Q: The target is a YgjP-like metallopeptidase domain-containing protein from Acetobacteraceae: MNSFPSTPVIWKRSTKAKRITLRIEPVDGNIVLTLPPRATQAQAMAFLQEHGEWVAKALASLPPKTLLKAGHSIPIEGQLAPIIHEPEAKRGCWLDDEGLHVSGAAEHTERRVRDFLHKLASKRLNNSVRHYSGAMQLFPKRVDLRDVRSRWGSCTREGRIMLSWRLVFTPPHIRDYVVIHELAHLEHFNHSPAFWTLVERFCTKGASGRLAAERWLRNNGTALLRIA

The starting binder is a nanobody: EVQLVESGGGLVQAGGFLRLSCELRGSTFSIIDMAWFRQAPGKEREFVAGMDDGILLSEFVKGRFTISRDNAKSTVYLQMSSLKPEDTAIYFCARVNFQLSSNPLRDADYWGRGTQVTVSS

Computed backbone of the complex, before any changes:
Amino acid sequence: MNSFPSTPVIWKRSTKAKRITLRIEPVDGNIVLTLPPRATQAQAMAFLQEHGEWVAKALASLPPKTLLKAGHSIPIEGQLAPIIHEPEAKRGCWLDDEGLHVSGAAEHTERRVRDFLHKLASKRLNNSVRHYSGAMQLFPKRVDLRDVRSRWGSCTREGRIMLSWRLVFTPPHIRDYVVIHELAHLEHFNHSPAFWTLVERFCTKGASGRLAAERWLRNNGTALLRIA
Amino acid sequence: EVQLVESGGGLVQAGGFLRLSCELRGSTFSIIDMAWFRQAPGKEREFVAGMDDGILLSEFVKGRFTISRDNAKSTVYLQMSSLKPEDTAIYFCARVNFQLSSNPLRDADYWGRGTQVTVSS
């Protein structure tokens, strides 16, 4: 009930869900089942049992967690940066060619690195949105940065764009692809050929660049979810 | 050029089973997110099931159908059991990038040509 076989199962009922979903939550490696209002736990358990090999393979394929502490390395804008603890430094946290430096007591390292990364993400993503919004002449009503573990971005019909702050870990051209993708939904609320023509017009290297970015996120995205 | 090719359809008696295949061809994509849809005569196309490496989705009212994949063959399967005449439809596969999509039917692309499934009484 609460495990399968030894992995914890988290049950979520959602009034907005229309389908049973089964996912592996990367942060803790838990199985998450989301049920629509009329789905039963028995139906969801049957779904889980039918897909047991997928679950086992997905769990075995989880990248190792990357901790935000000295001695670990994280990709920042696609460049691997070691976390370097310098307790005596006067600067709080800064990034240079040697890595991401953090001062103060070791117990504060994770928080200081996380705060630095969130601030950097906000700066880079907002700049990218501003740039492409102007270039494309598509203006969102609102842009939010979130720690949403199931998507890199989304756009509502009302023009509200969400972007994962974890895009700061991706090379800039990958981050920019996601920004362009979500801005394009302000004009085409679908994935029609017209939508893709618009996206490819603004992506670096056009269609090949878009397809490469999709492949990059598929191949590398889960590891980025395993950071902190 | 990316091409999704469905196969495995045909005529089957009620209560029978079929396994549909959707193969990705002509691409450097070795893994894409794929979903199954169907369209009965005179009806709107509807989602059946979808799968990527991190998310499985199934229309719970279609509990007789199971989705699976073989990444080495770049193929996604739809195992259909206890088939009923109302399952008669053209079955399509398509790509859906579940990490950038909230509505599979809206956001599907690279549609295959479909494979006919006919369930006789």

How does it sit on the target?

A: All structures and binding changes here are computed, not measured. Numbering runs sequentially along each chain, without an antibody scheme.

The binder's CDR2 lies along a target strand, making backbone hydrogen bonds to Ile20, Leu22 and Ile24, and rests against the target's helical Phe47, His51 and Trp54. CDR3 reaches target Trp152, Tyr177, His181 and His191, while CDR1 meets target Arg218.

Q: In which direction does the first round, I32L+E59Q, push binding?

A: Upward, by prediction, so it becomes the baseline. In CDR1, Leu32 packs against target Arg218, which Ile32 only grazes. In CDR2, Gln59 trades the glutamate's salt bridge with target Arg19 for contact with target Phe47 and a hydrogen bond to His51. The replacements arrive together, so neither can take the credit alone.

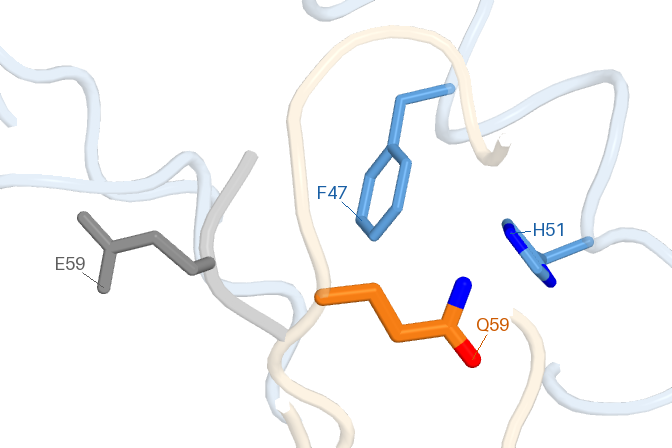
E59Q beside target Phe47 and His51, with the old side chain gray, the new one orange and target residues blue. Throughout, dashed lines are the polar contacts of just the one model drawn; some don't hold up in repeat predictions, and the text doesn't count them.

Q: Is L100F an improvement or a regression over the baseline?

A: A large predicted regression. In CDR3, Leu100 nestles against target Tyr177, Val178 and His181. With phenylalanine there, the binder has no reliable placement, perhaps because a rigid ring cannot fit where leucine does.

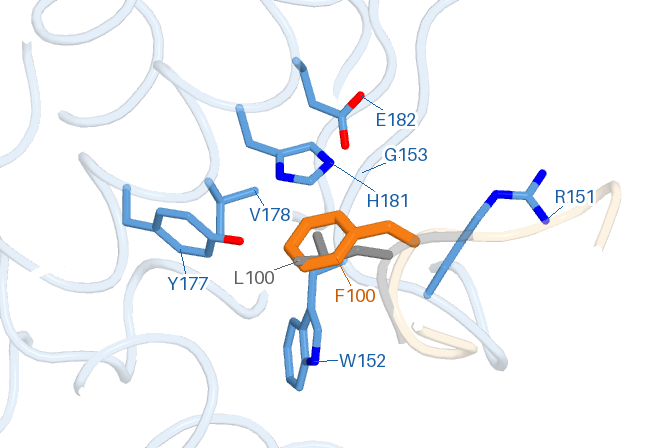
L100F among target residues including Trp152, Tyr177, Val178 and His181.

Q: Would Y110I be a gain or a loss for binding?

A: A heavy loss, as modelled. The binder's Tyr110, in CDR3, hydrogen-bonds to target Arg210. An isoleucine side chain cannot make such a bond, which may be the cause, though the variant's pose is too uncertain to tell.

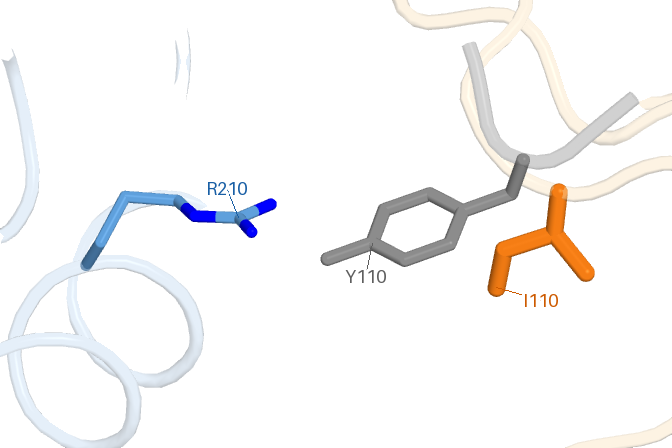
Y110I next to target Arg210.

Q: What does S101Y do to binding?

A: It is predicted to weaken binding sharply. Ser101 in CDR3 only brushes target Arg151, yet the tyrosine variant finds no dependable pose. A lightly contacting position may still lack room for a large ring.

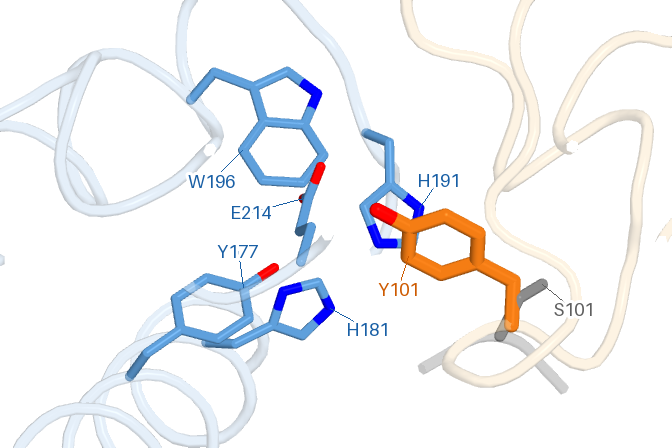
S101Y with target Tyr177, His181, His191, Trp196 and Glu214.

Q: Which way does L57V+R95Q move binding?

A: Far downward in the prediction. In this baseline, binder Leu57 makes the backbone bond to target Leu22 and lies against His51 and Trp54. Arg95 in CDR3 forms a salt bridge with target Glu214, though it sits near the like-charged Arg210. The variant cannot be placed with confidence; the shorter valine, the missing charge or both could be responsible.

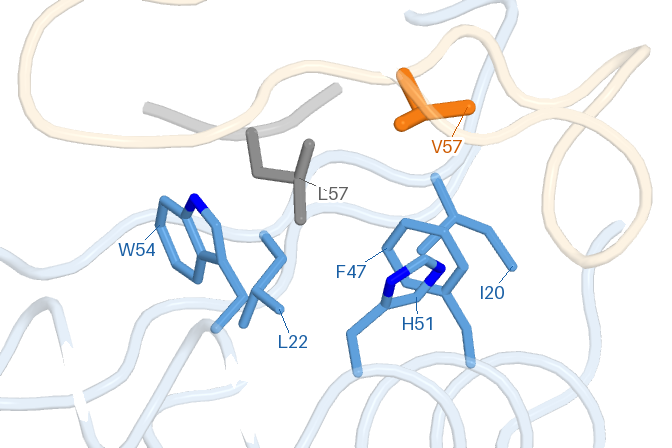
L57V, laid onto the baseline pose, near target Leu22, Phe47, His51 and Trp54.

Q: Does F98Y improve on the baseline or fall behind it?

A: It is computed to fall far behind. Phe98 in CDR3 makes only glancing contact with target Ser150 and Arg151, and tyrosine adds just a hydroxyl, yet no trustworthy pose emerges. The contacts do not explain this.

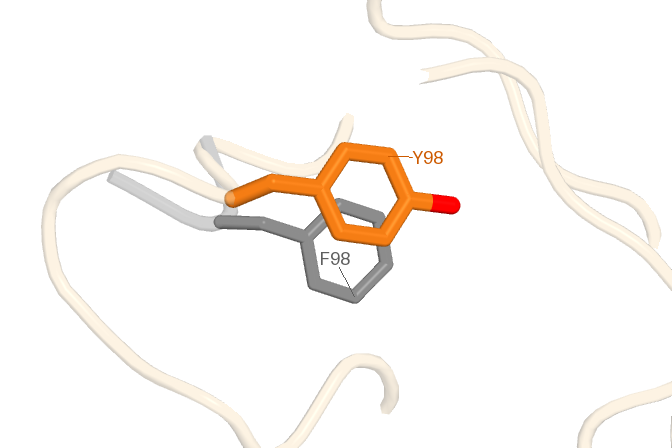
F98Y, with no target residue close enough to be drawn.

Q: Would G54F be a gain or a loss?

A: A predicted gain, and it joins the baseline. Gly54 in CDR2 hardly reaches target Ile24 and Ala58. Phe54 packs against both, as well as target Leu62 and Thr222, and makes a backbone hydrogen bond to Ile24. The ring plausibly fills a largely hydrophobic space that glycine leaves empty.

Other contacts shift too. Binder Asp52 gains a backbone bond to target Trp54, and binder Leu56 pairs with target Leu22 and touches target Phe47. Hydrogen bonds from the binder's own Phe47 to target Arg19, and from Gln59 to target His51, disappear.

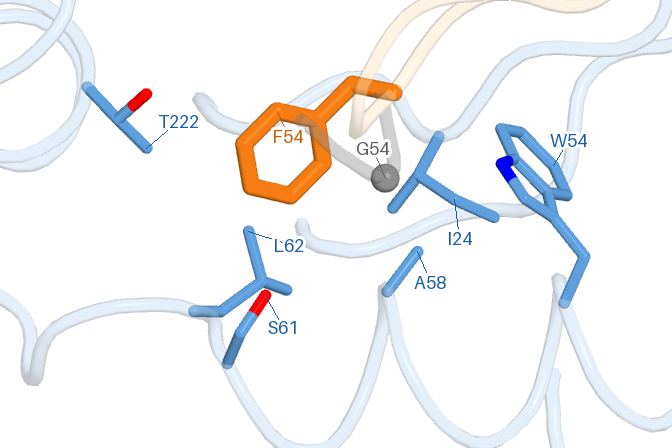
G54F amid target Ile24, Trp54, Ala58, Ser61, Leu62 and Thr222.

Q: What does D53R+Q59E do to binding?

A: It greatly weakens predicted binding. In CDR2, Asp53 skims target Trp54, Ala58 and Arg218; Arg53 adds only faint contact with Ser61 and Thr222. Binder Glu59 recovers its salt bridge with target Arg19, which Gln59 merely grazes, but that does not rescue the pair. Arginine near target Arg218 may be unfavorable, although this round cannot separate the two replacements.

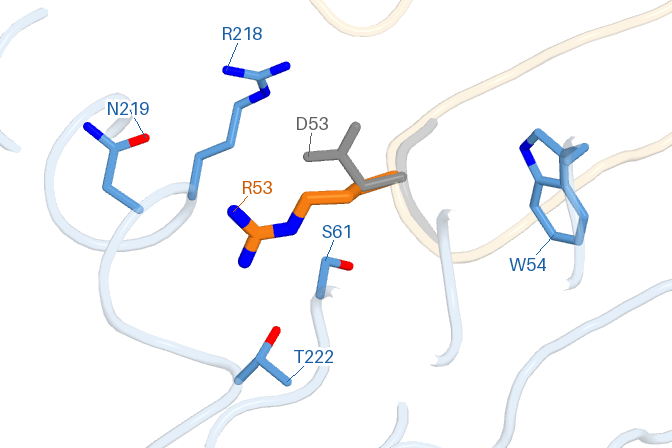
D53R near target Trp54, Ser61, Arg218 and Thr222.

Q: In which direction does I55D push binding?

A: Steeply downward, as computed. Ile55 in CDR2 rests against target Arg23. Aspartate might seem a natural partner for arginine, but the variant has no credible pose. The position probably needs nonpolar contact, which the hydrocarbon stem of arginine can offer.

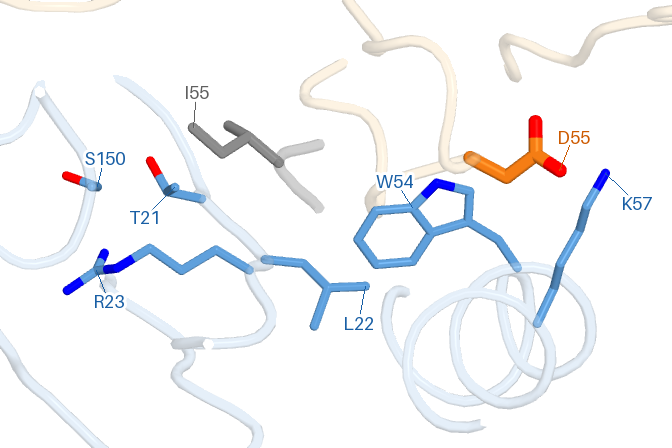
I55D, laid onto the baseline pose, near target Thr21, Leu22 and Arg23.

Q: Is I55L an improvement or a regression?

A: A predicted improvement, and it is carried forward. Leu55 keeps the contact with target Arg23. Elsewhere, binder Gln59 gains a hydrogen bond to target Arg19 and framework Val61 settles against target Ala39 and Gln43, while binder Leu56 loses touch with target Phe47. Leucine may preserve the nonpolar contact while its different branching lets the neighboring segment sit better.

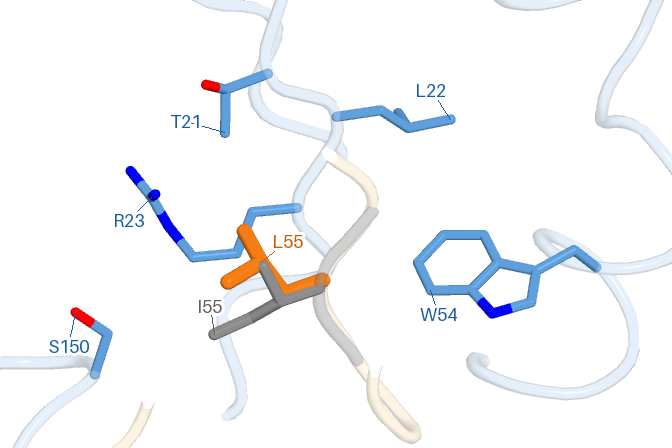
I55L beside target Thr21, Leu22 and Arg23.

Q: Would P104Y+D107Y be a gain or a loss?

A: A large modelled loss. In CDR3, Pro104 leans on target Arg19, and Asp107 contacts target His191 through packing and a backbone hydrogen bond. With both tyrosines, the binder's placement is uncertain. Added bulk, lost proline rigidity or lost charge could each contribute.

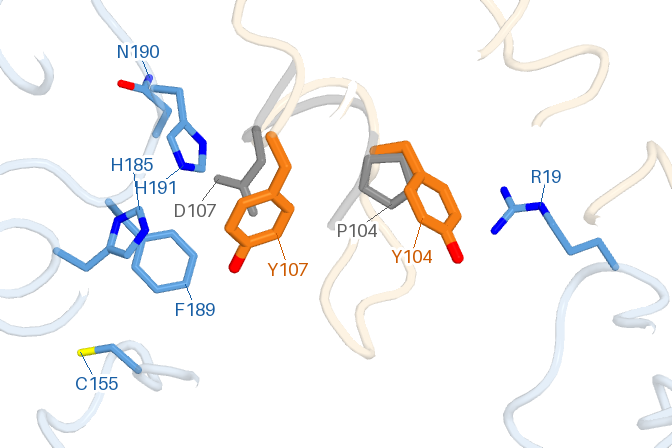
P104Y+D107Y with target residues including Arg19, Phe189 and His191.

Q: What does L56I do to binding?

A: It strengthens predicted binding and enters the baseline. Ile56 in CDR2 keeps the backbone bond to target Leu22 and the packing against His51 and Trp54, but exchanges packing on Leu22 for target Phe47. Branching close to the backbone suits strand conformations, which may help here.

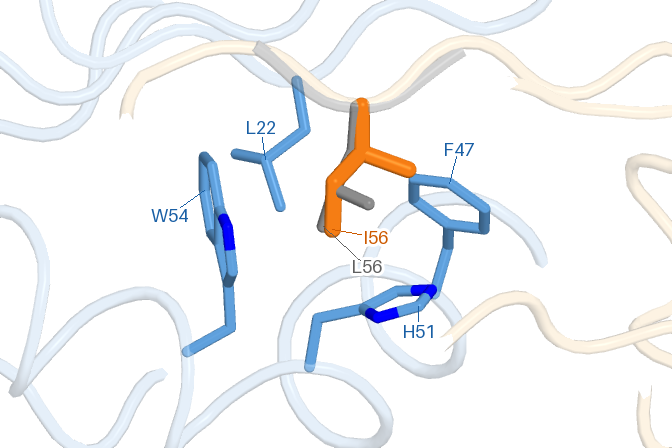
L56I against target Leu22, Phe47, His51 and Trp54.

Q: Which way does S102T push binding?

A: Nowhere; predicted binding stays about level, and the baseline is unchanged. Thr102 in CDR3 packs against target Arg151, which serine scarcely meets, and binder Gln59 adds packing with target Arg19. The extra contact brings no evident benefit.

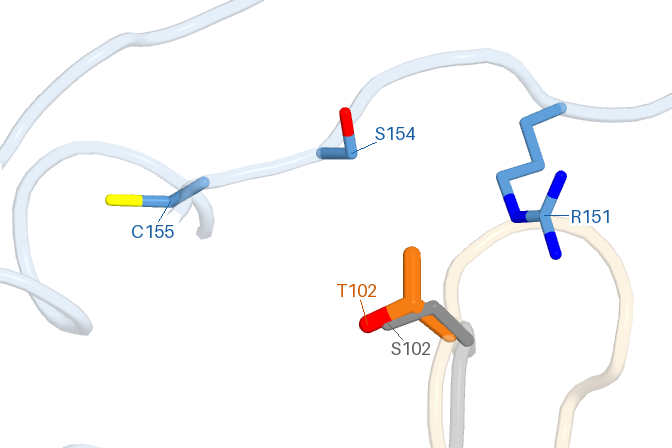
S102T near target Arg151, Ser154 and Cys155.

Q: Is D53K+F54L an improvement or a regression?

A: Neither; it is predicted to perform on par, so the baseline stays. Binder Lys53 exchanges the aspartate's salt bridge with target Arg218 for a hydrogen bond to that residue's backbone. Leu54 keeps the backbone bond and packing with target Ile24 but loses Ala58, Leu62 and Thr222. A close approach between framework Arg69 and target Arg218 also goes away, so relief of repulsion may offset the lost contacts.

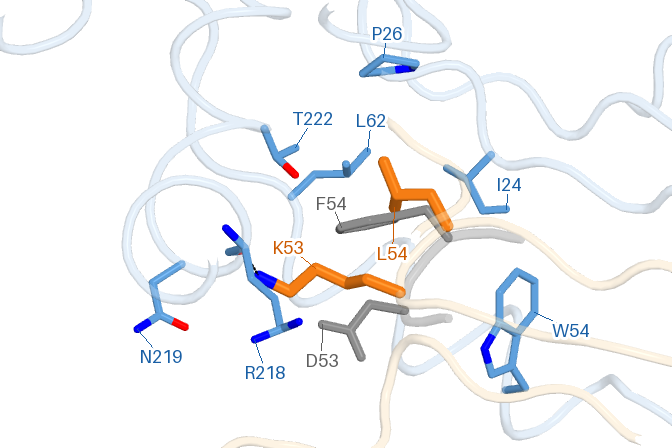
D53K+F54L with target residues including Ile24, Leu62, Arg218 and Thr222.

Q: Which design comes out best overall?

A: The one carrying I32L+G54F+I55L+L56I+E59Q, which has a confidently modelled interface and is predicted to bind far better than the start. Its sequence is: EVQLVESGGGLVQAGGFLRLSCELRGSTFSILDMAWFRQAPGKEREFVAGMDDFLILSQFVKGRFTISRDNAKSTVYLQMSSLKPEDTAIYFCARVNFQLSSNPLRDADYWGRGTQVTVSS

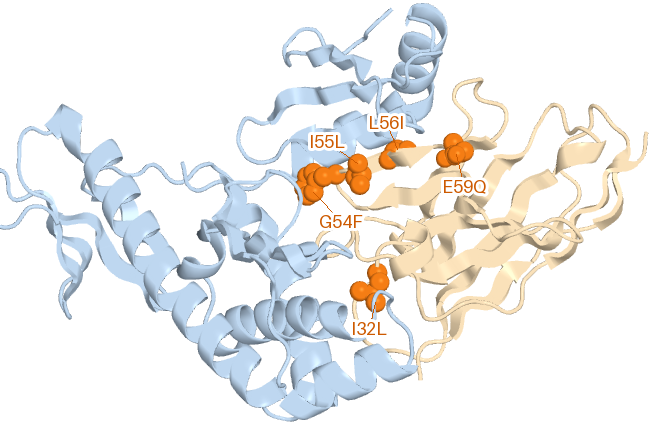
The whole final complex, with the target pale blue, the binder pale orange and side chains that differ from the start as orange spheres.

Q: What does this target want from a binder?

A: The predictions favor a CDR2 whose positions 54, 56 and 58 pair with the backbone of target Ile24, Leu22 and Ile20, supported by hydrophobic side chains. That means phenylalanine at 54, though leucine holds level alongside Lys53; leucine at 55 against target Arg23; and isoleucine at 56 against target Phe47, His51 and Trp54. Binder Leu32 and Gln59 are favored as a pair.

The favored design also keeps salt bridges from binder Asp33 to target Arg218 and from Arg95 to Glu214. Its CDR3 holds Gln99 on target Trp152, Leu100 on Tyr177 and His181, and Arg106 and Asp107 on His191.

The predictions argue against aspartate at binder position 55, phenylalanine at 100, tyrosine at 98 or 101 and isoleucine at 110, as well as the pairs L57V+R95Q, D53R+Q59E and P104Y+D107Y. Overall, they favor refining hydrophobic fit in CDR2 and keeping new aromatic rings out of the CDR3 positions tried.